An exposed valine sat in the middle of a short helix on the target, a KTSC domain-containing protein from Pseudomonadota, with glutamines nearby and a glutamate at the start of the helix. Against this surface, a series of variants of a 94-residue minibinder was ranked. Binding was never measured, and every structure and outcome described here came from computational prediction.

Target sequence: MATRFQDTFISREHRFSLGIDHRTDRYYLSTPVSGVNRAMEWEAYFTITEGQFQVFHANPACADAFTEDCRMGRNEHLLVHPS

Starting binder: SLPLIQEALSIVDEVYGSGIEDKKELIREAKERVTKAIKRAAKELNGEERERLERIARRVSESFDVLASVQSGMSLEAIAQVMKNVIPLIFKNH

The predicted pose of the binder on its target:
Amino acid sequence: MATRFQDTFISREHRFSLGIDHRTDRYYLSTPVSGVNRAMEWEAYFTITEGQFQVFHANPACADAFTEDCRMGRNEHLLVHPS
Amino acid sequence: SLPLIQEALSIVDEVYGSGIEDKKELIREAKERVTKAIKRAAKELNGEERERLERIARRVSESFDVLASVQSGMSLEAIAQVMKNVIPLIFKNH
């Protein structure tokens, strides 16, 4: 399998996915984000710890603050660049 | 590992029923007792089996610390349920 990002959990209600980045063997959270044009969204990937992965998987509402930070540009240091 | 998982879940239930009302204190007490139970079981093992359980204890501790940091607005019951859901997931992944 050649897919770098493998979604292992999807929450439509809380608008995020969780998975494994196979290039680094690290967990991620992905969520739609926007730039200057707020009507245009794309899926951005953010590195998370295994502890975050397990808790967000067990209760998606626990990820709400983290995904809001992602959307508001406060988690740029965790951003995974796809290439 | 099923008997150990059941013991860990029982510990969470006991801590939830103990009368602790502070959310972070509930999580801390459960973390201490669950990780101790896993470490005690690890001491009866050697090699990779022991290392696996020690790794699991660390991951439980880390996950409960994350939960403590994100629990705002959760009920005590919801917190206990997350702790119970996380435990078998960690055992499965390690």
């Amino acid at each position: 399998m050649a897919t770098r990002f493998q979604d292992t959990f999807i929450s439509r209600e809380h608008r995020f996915s969780l998975g494994i980045d196979h290039r680094t063997d690290r967990y991620y959270l992905s969520t739609p984000v926007s730039g200057v044009n707020r009507a245009m969204e794309w899926e951005a990937y953010f590195t998370i710890t295994e502890g975050q992965f397990q808790v967000f998987h067990a209760n998606p509402a626990c990820a709400d603050a983290f995904t809001e930070d992602c959307r508001m540009g406060r988690n740029e240091h965790l951003l995974v660049h796809p290439s | 590992s099923l008997p150990l998982i059941q013991e860990a879940l029982s510990i969470v239930d006991e801590v939830y029923g103990s009368g602790i009302e502070d959310k972070k204190e509930l999580i801390r007490e459960a973390k201490e007792r669950v990780t101790k139970a896993i470490k005690r079981a690890a001491k009866e093992l050697n090699g990779e089996e022991r290392e696996r359980l020690e790794r699991i204890a660390r991951r439980v501790s880390e996950s409960f610390d994350v939960l403590a940091s994100v629990q705002s607005g959760m009920s005590l019951e919801a917190i206990a349920q997350v702790m119970k859901n996380v435990i078998p997931l960690i055992f499965k992944n390690h």

The binder presented its third and fourth helices to the target. Its Val66, Leu67 and Val86 surrounded that central valine, Val55, while helix 4 also ran along the target's Gln54, His57, Ala58 and Asn59. Each round made one substitution in the current lead, initially the starting binder.

## Round 1: Val66

Changing binder valine 66 to alanine sharply decreased predicted affinity. This helix 3 valine had rested against the target's Gly51, Gln52 and Val55, and with alanine the binder could not be placed reliably. A methyl group was probably too small to fill the space over the glycine.

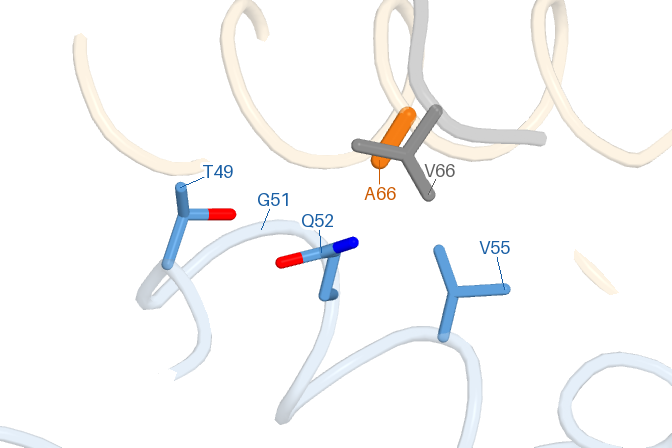
Valine 66 to alanine, with the old side chain in gray, the new one in orange, and target Thr49, Gly51, Gln52 and Val55 in blue. These views use one predicted model apiece and draw its polar contacts as dashes; some don't hold up in repeat predictions, and the text doesn't count them.

## Round 2: Ile90

Isoleucine 90 to valine, on helix 4, ranked higher and became the current lead. Both side chains lay against target Gln54, so the contacts did not explain the gain. Removing one carbon may have let the helix settle more comfortably.

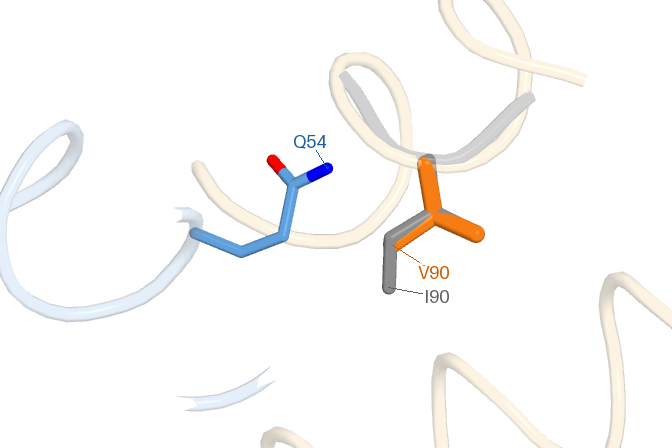
Isoleucine 90 to valine, beside target Gln54.

## Round 3: Val82

Valine 82 to tyrosine was predicted to be very harmful. The valine, on helix 4, had touched Asn59 in a target loop, whereas the variant had no dependable binding arrangement. The aromatic ring was presumably too bulky for that spot.

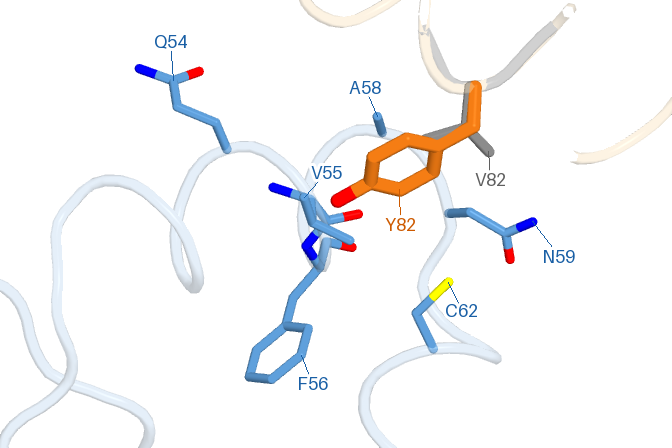
Valine 82 to tyrosine, overlaid on the earlier pose, near target Ala58, Asn59 and Cys62.

## Round 4: Val70

Valine 70 to methionine ranked far lower. This helix 3 position exchanged its contact with target Cys62 for one with Phe56. Meanwhile binder Leu67 lost target Val55, and binder Val86 lost target Gln54, suggesting that the longer side chain disturbed the central packing.

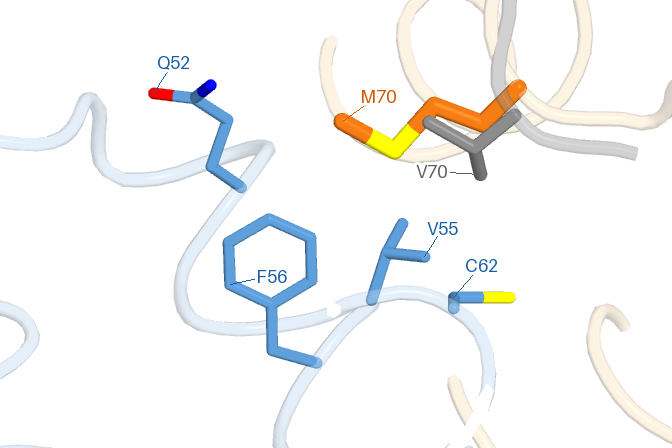
Valine 70 to methionine, with target Gln52, Val55, Phe56 and Cys62.

## Round 5: Leu67

Predicted affinity fell steeply with leucine 67 to tyrosine. The leucine had helped cover target Val55 from helix 3, and after the substitution the placement of the binder became uncertain. A rigid ring with a polar tip probably could not reproduce that aliphatic fit.

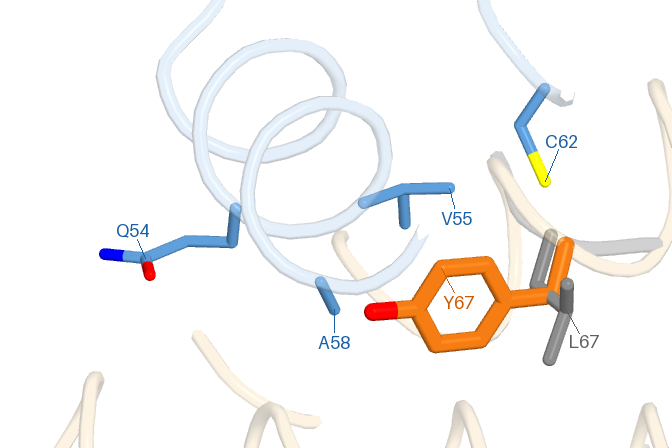
Leucine 67 to tyrosine, superimposed on the earlier pose, with target Gln54, Val55, Ala58 and Cys62.

## Round 6: Leu89

Leucine 89 to tyrosine was inferior by the score. The helix 4 leucine had leaned on target His57, while the ring met Phe53 and Gln54 instead. Binder Ser63 gained a hydrogen bond to target Gln54, but binder Val90 lost its packing there. The rearrangement around that glutamine apparently cost more than it returned.

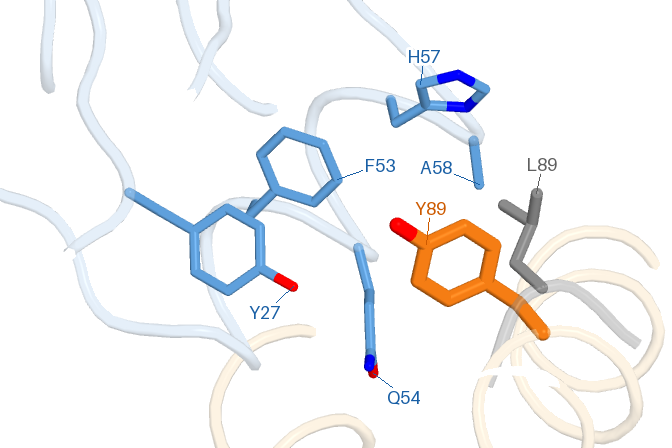
Leucine 89 to tyrosine, among target Tyr27, Phe53, Gln54, His57 and Ala58.

## Round 7: Val66

Valine 66 to tyrosine ranked far below the current lead. The fit against target Gly51, Gln52 and Val55 gave way to a poorly defined complex. Together with the alanine result, this suggested a space with a narrow size tolerance, as is common where helices approach closely over a glycine.

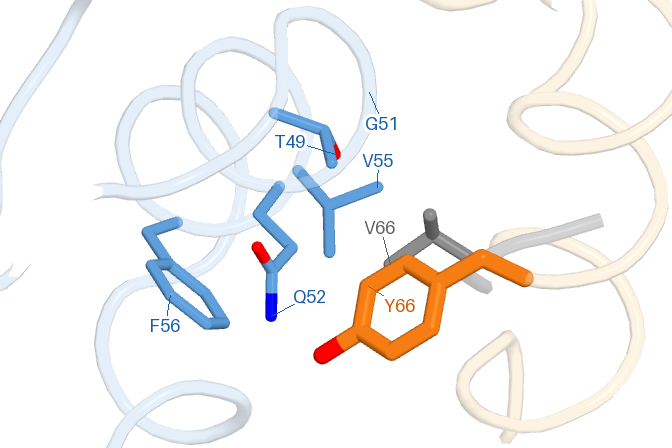
Valine 66 to tyrosine, facing target Gly51, Gln52, Val55 and Phe56.

## Round 8: Val86

Valine 86 to glutamate caused a large decrease in predicted affinity. The valine had sat against target Gln54 and Val55 from helix 4, and no trustworthy pose emerged for the variant. Burying a carboxylate beside a hydrophobic side chain, with no countercharge, was the likely penalty.

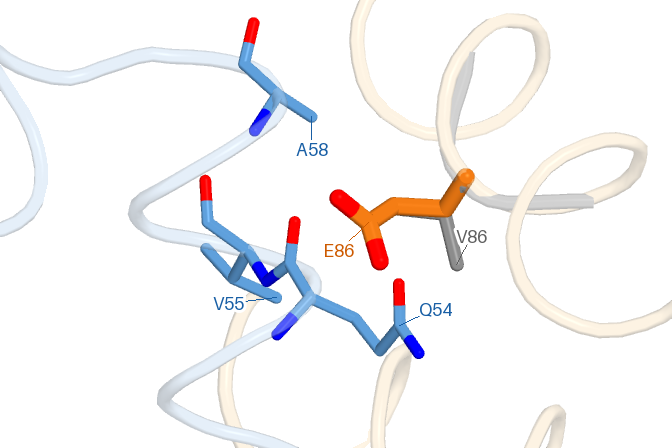
Valine 86 to glutamate, overlaid on the earlier pose, with target Gln54, Val55 and Ala58.

## Round 9: Ser63

Serine 63 to glutamine was predicted to be severely harmful. The helix 3 serine had only grazed target Gly51, Gln54 and Val55, yet glutamine left the binding mode unresolved. Light contact need not mean spare room, and the serine may have suited this position simply by being small.

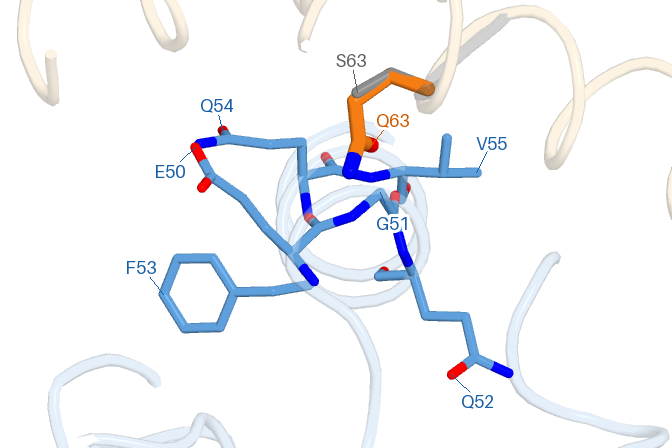
Serine 63 to glutamine, placed on the earlier pose, opposite target Gly51, Gln54 and Val55.

## Round 10: Val82

Valine 82 to threonine increased predicted affinity and joined Val90 in the current lead. Threonine kept the packing against target Asn59 and added a hydrogen bond to it. Further along helix 4, Asn85 gained a hydrogen bond to the backbone of target Ala58, Leu89 reached the same alanine, and Asn93 hydrogen-bonded to target Gln54. Unlike tyrosine, threonine offered a hydroxyl within a valine-like shape, which probably suited this close, polar neighbor.

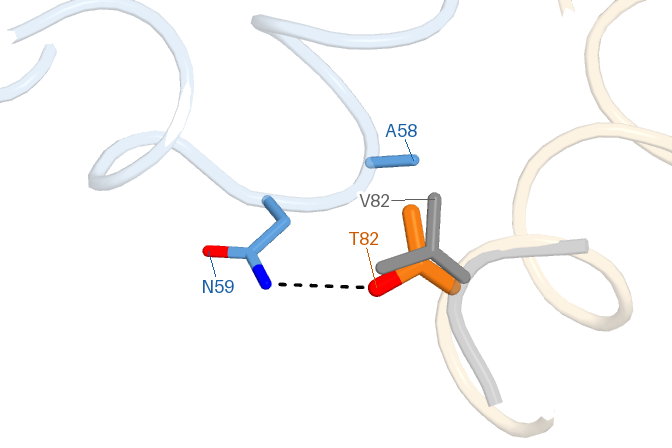
Valine 82 to threonine, next to target Ala58 and Asn59.

## Round 11: Arg59

Binder arginine 59 to alanine was far superior by the score and was carried forward. The helix 3 arginine had lain against target Glu50 and formed a salt bridge with it, while alanine hardly reached it. Binder Asn93 then left target Gln54 and hydrogen-bonded to Tyr27 and Glu50. Exposed salt bridges often contribute little, and this one may have obstructed a better polar arrangement.

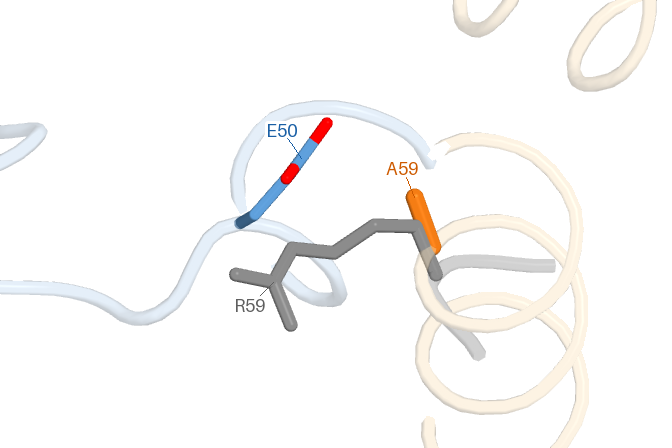
Arginine 59 to alanine, near target Glu50.

## Round 12: Val90

Valine 90 to isoleucine, restoring the starting residue, ranked lower, so valine stayed. Contact with target Gln54 persisted, but the hydrogen bonds from binder Asn85 to target Ala58 and from binder Asn93 to target Glu50 disappeared. In keeping with round 2, the extra carbon seemed to hinder the seating of helix 4.

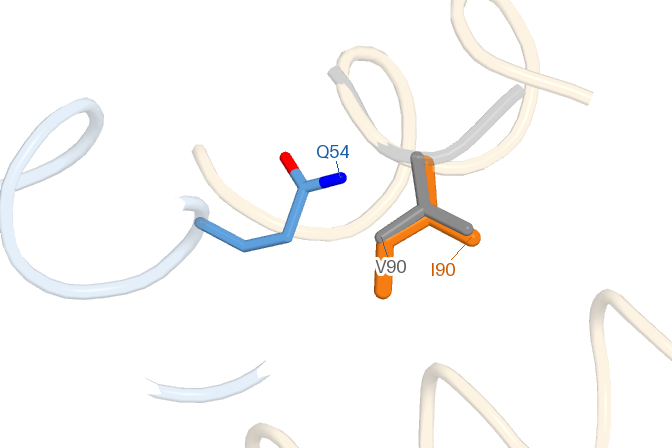
Valine 90 to isoleucine, against target Gln54.

## Round 13: Met74

Methionine 74 to leucine was predicted to be harmless, with no clear gain, and was not kept. The loop methionine had rested on target Cys62, whereas leucine only brushed Cys62 and Asn59. That peripheral contact appeared to matter little.

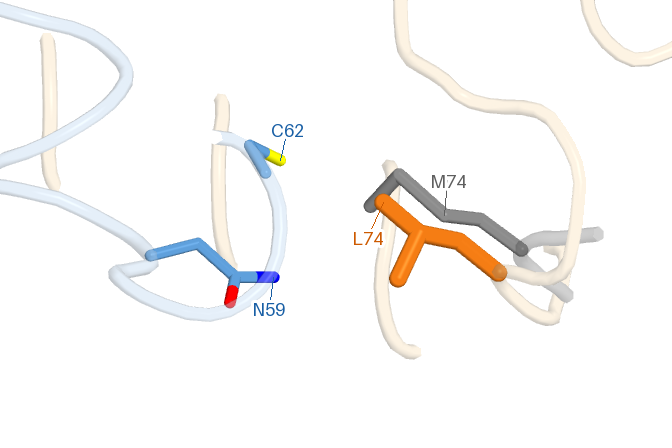
Methionine 74 to leucine, with target Asn59 and Cys62.

## Round 14: Asn85

Asparagine 85 to alanine left predicted affinity about the same, and the current lead stood. Alanine still touched target Ala58 but could not hydrogen-bond to its backbone. The bond may have been worth little more than the bonds to water that it replaced.

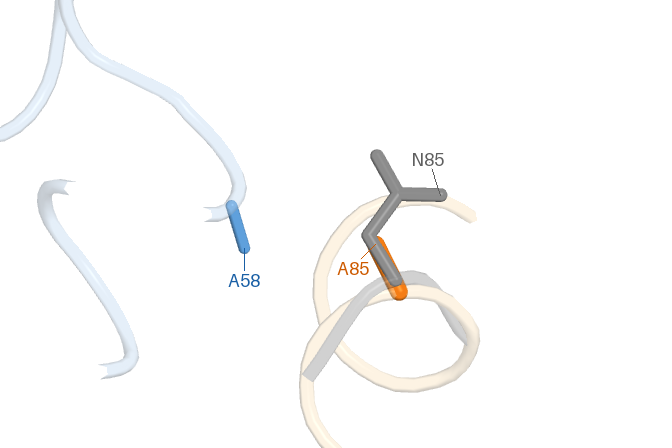
Asparagine 85 to alanine, beside target Ala58.

## Round 15: Glu62

With binder glutamate 62 to leucine, the design ranked much lower. The helix 3 glutamate had been close to target Glu50, so its removal might have been expected to ease repulsion. However, leucine merely skimmed target Gly51, binder Asn93 switched from target Tyr27 and Glu50 back to Gln54, and binder His94 lost its packing on Glu50. The glutamate perhaps supported this polar network indirectly.

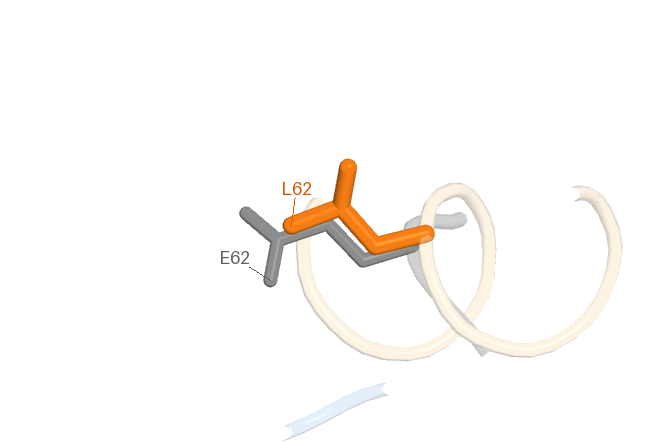
Glutamate 62 to leucine, with no target residue near enough to be drawn.

## Round 16: Leu89

Leucine 89 to tyrosine, now alongside Thr82 and Ala59, again decreased predicted affinity. Leucine had contacted target His57 and Ala58, while tyrosine spread over Phe53, Gln54 and His57. Binder Val86 lost target Gln54, and binder Asn93 lost its bonds to target Tyr27 and Glu50. In both backgrounds, the ring seemed to make contacts at its neighbors' expense.

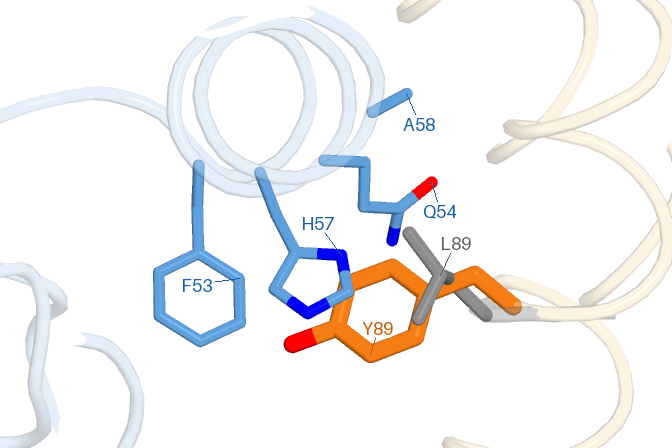
Leucine 89 to tyrosine, with target Phe53, Gln54, His57 and Ala58.

## Round 17: Val86

Valine 86 to leucine was greatly inferior by the score. Leucine retained target Gln54 and Val55 and also reached Ala58, but binder Leu89 shifted from Ala58 to Gln54, and binder Asn93 let go of target Tyr27 and Glu50. Taken with the glutamate result, this implied that the position needed to be compact as well as nonpolar.

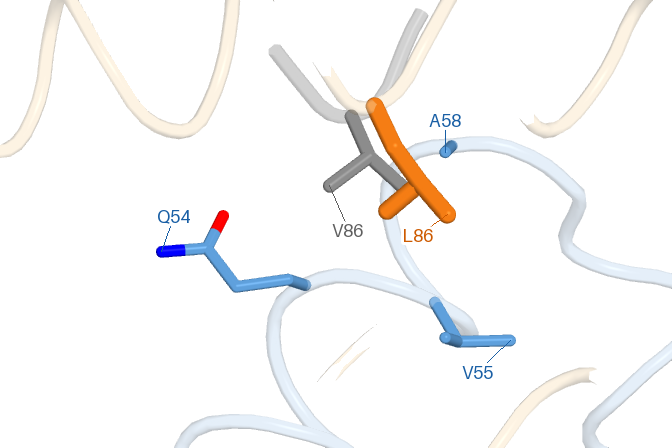
Valine 86 to leucine, facing target Gln54, Val55 and Ala58.

## Round 18: Ala59

Binder alanine 59 to lysine was predicted to be harmful. Where alanine had made scant contact, lysine restored packing and a salt bridge with target Glu50, and binder Asn93 retreated from target Tyr27 and Glu50 to Gln54. This mirrored arginine, supporting the idea that a long cationic side chain competed with Asn93 for the glutamate.

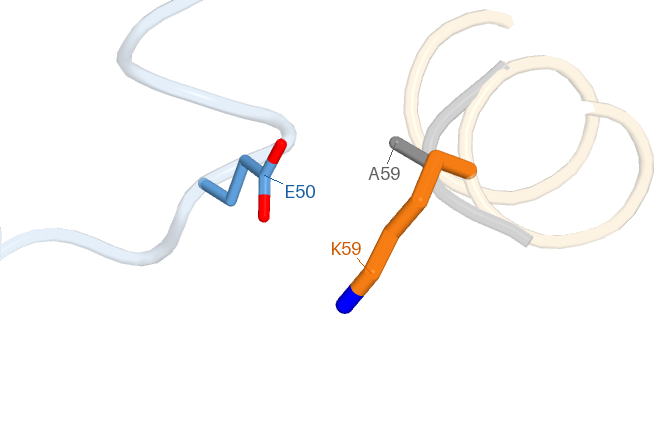
Alanine 59 to lysine, beside target Glu50.

## Round 19: Glu29

Glutamate 29 to valine ranked about level with the current lead and was not adopted. Neither side chain at this helix 2 position made lasting contact with the target, consistent with a site outside the interface.

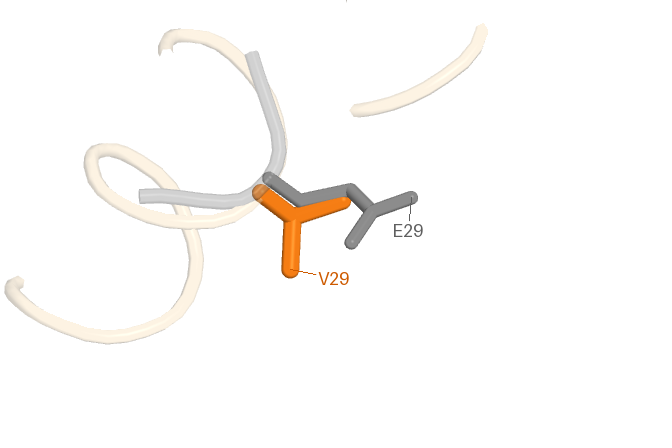
Glutamate 29 to valine, with no target residue close enough to show.

## What the target favored

The best design overall combined isoleucine 90 to valine, valine 82 to threonine and arginine 59 to alanine. It ranked far above the start, and its interface was predicted with confidence.

Final binder: SLPLIQEALSIVDEVYGSGIEDKKELIREAKERVTKAIKRAAKELNGEERERLERIARAVSESFDVLASVQSGMSLEAIAQTMKNVIPLVFKNH

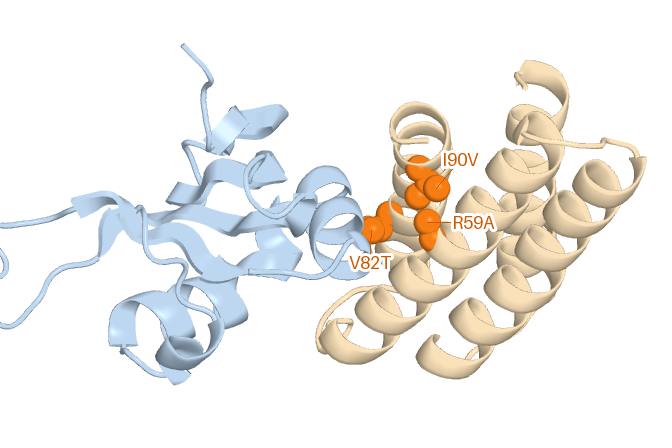
The final complex, with the target in pale blue, the binder in pale orange, and side chains differing from the start as orange spheres.

The predictions favored a closely fitted aliphatic surface around the target helix. Binder Val66, Leu67 and Val86 enclosed target Val55, supported by Val70 against target Cys62, Leu89 against target His57 and Ala58, and Val90 against target Gln54. Every enlargement tried at these binder positions ranked lower, as did enlarging Ser63, shrinking Val66 or placing a charge at position 86.

At the edges, the predictions favored short polar side chains, with threonine at binder position 82 for target Asn59, and Asn93 reaching target Tyr27 and Glu50 beside binder His94. They preferred alanine at binder position 59 to a salt-bridging arginine or lysine, and glutamate at binder position 62 to leucine, despite the nearby like charge. Binder positions 29, 74 and 85 tolerated the substitutions tried. The changes to avoid, by these predictions, were those that added bulk to the core or gained a local contact while disrupting the surrounding ones.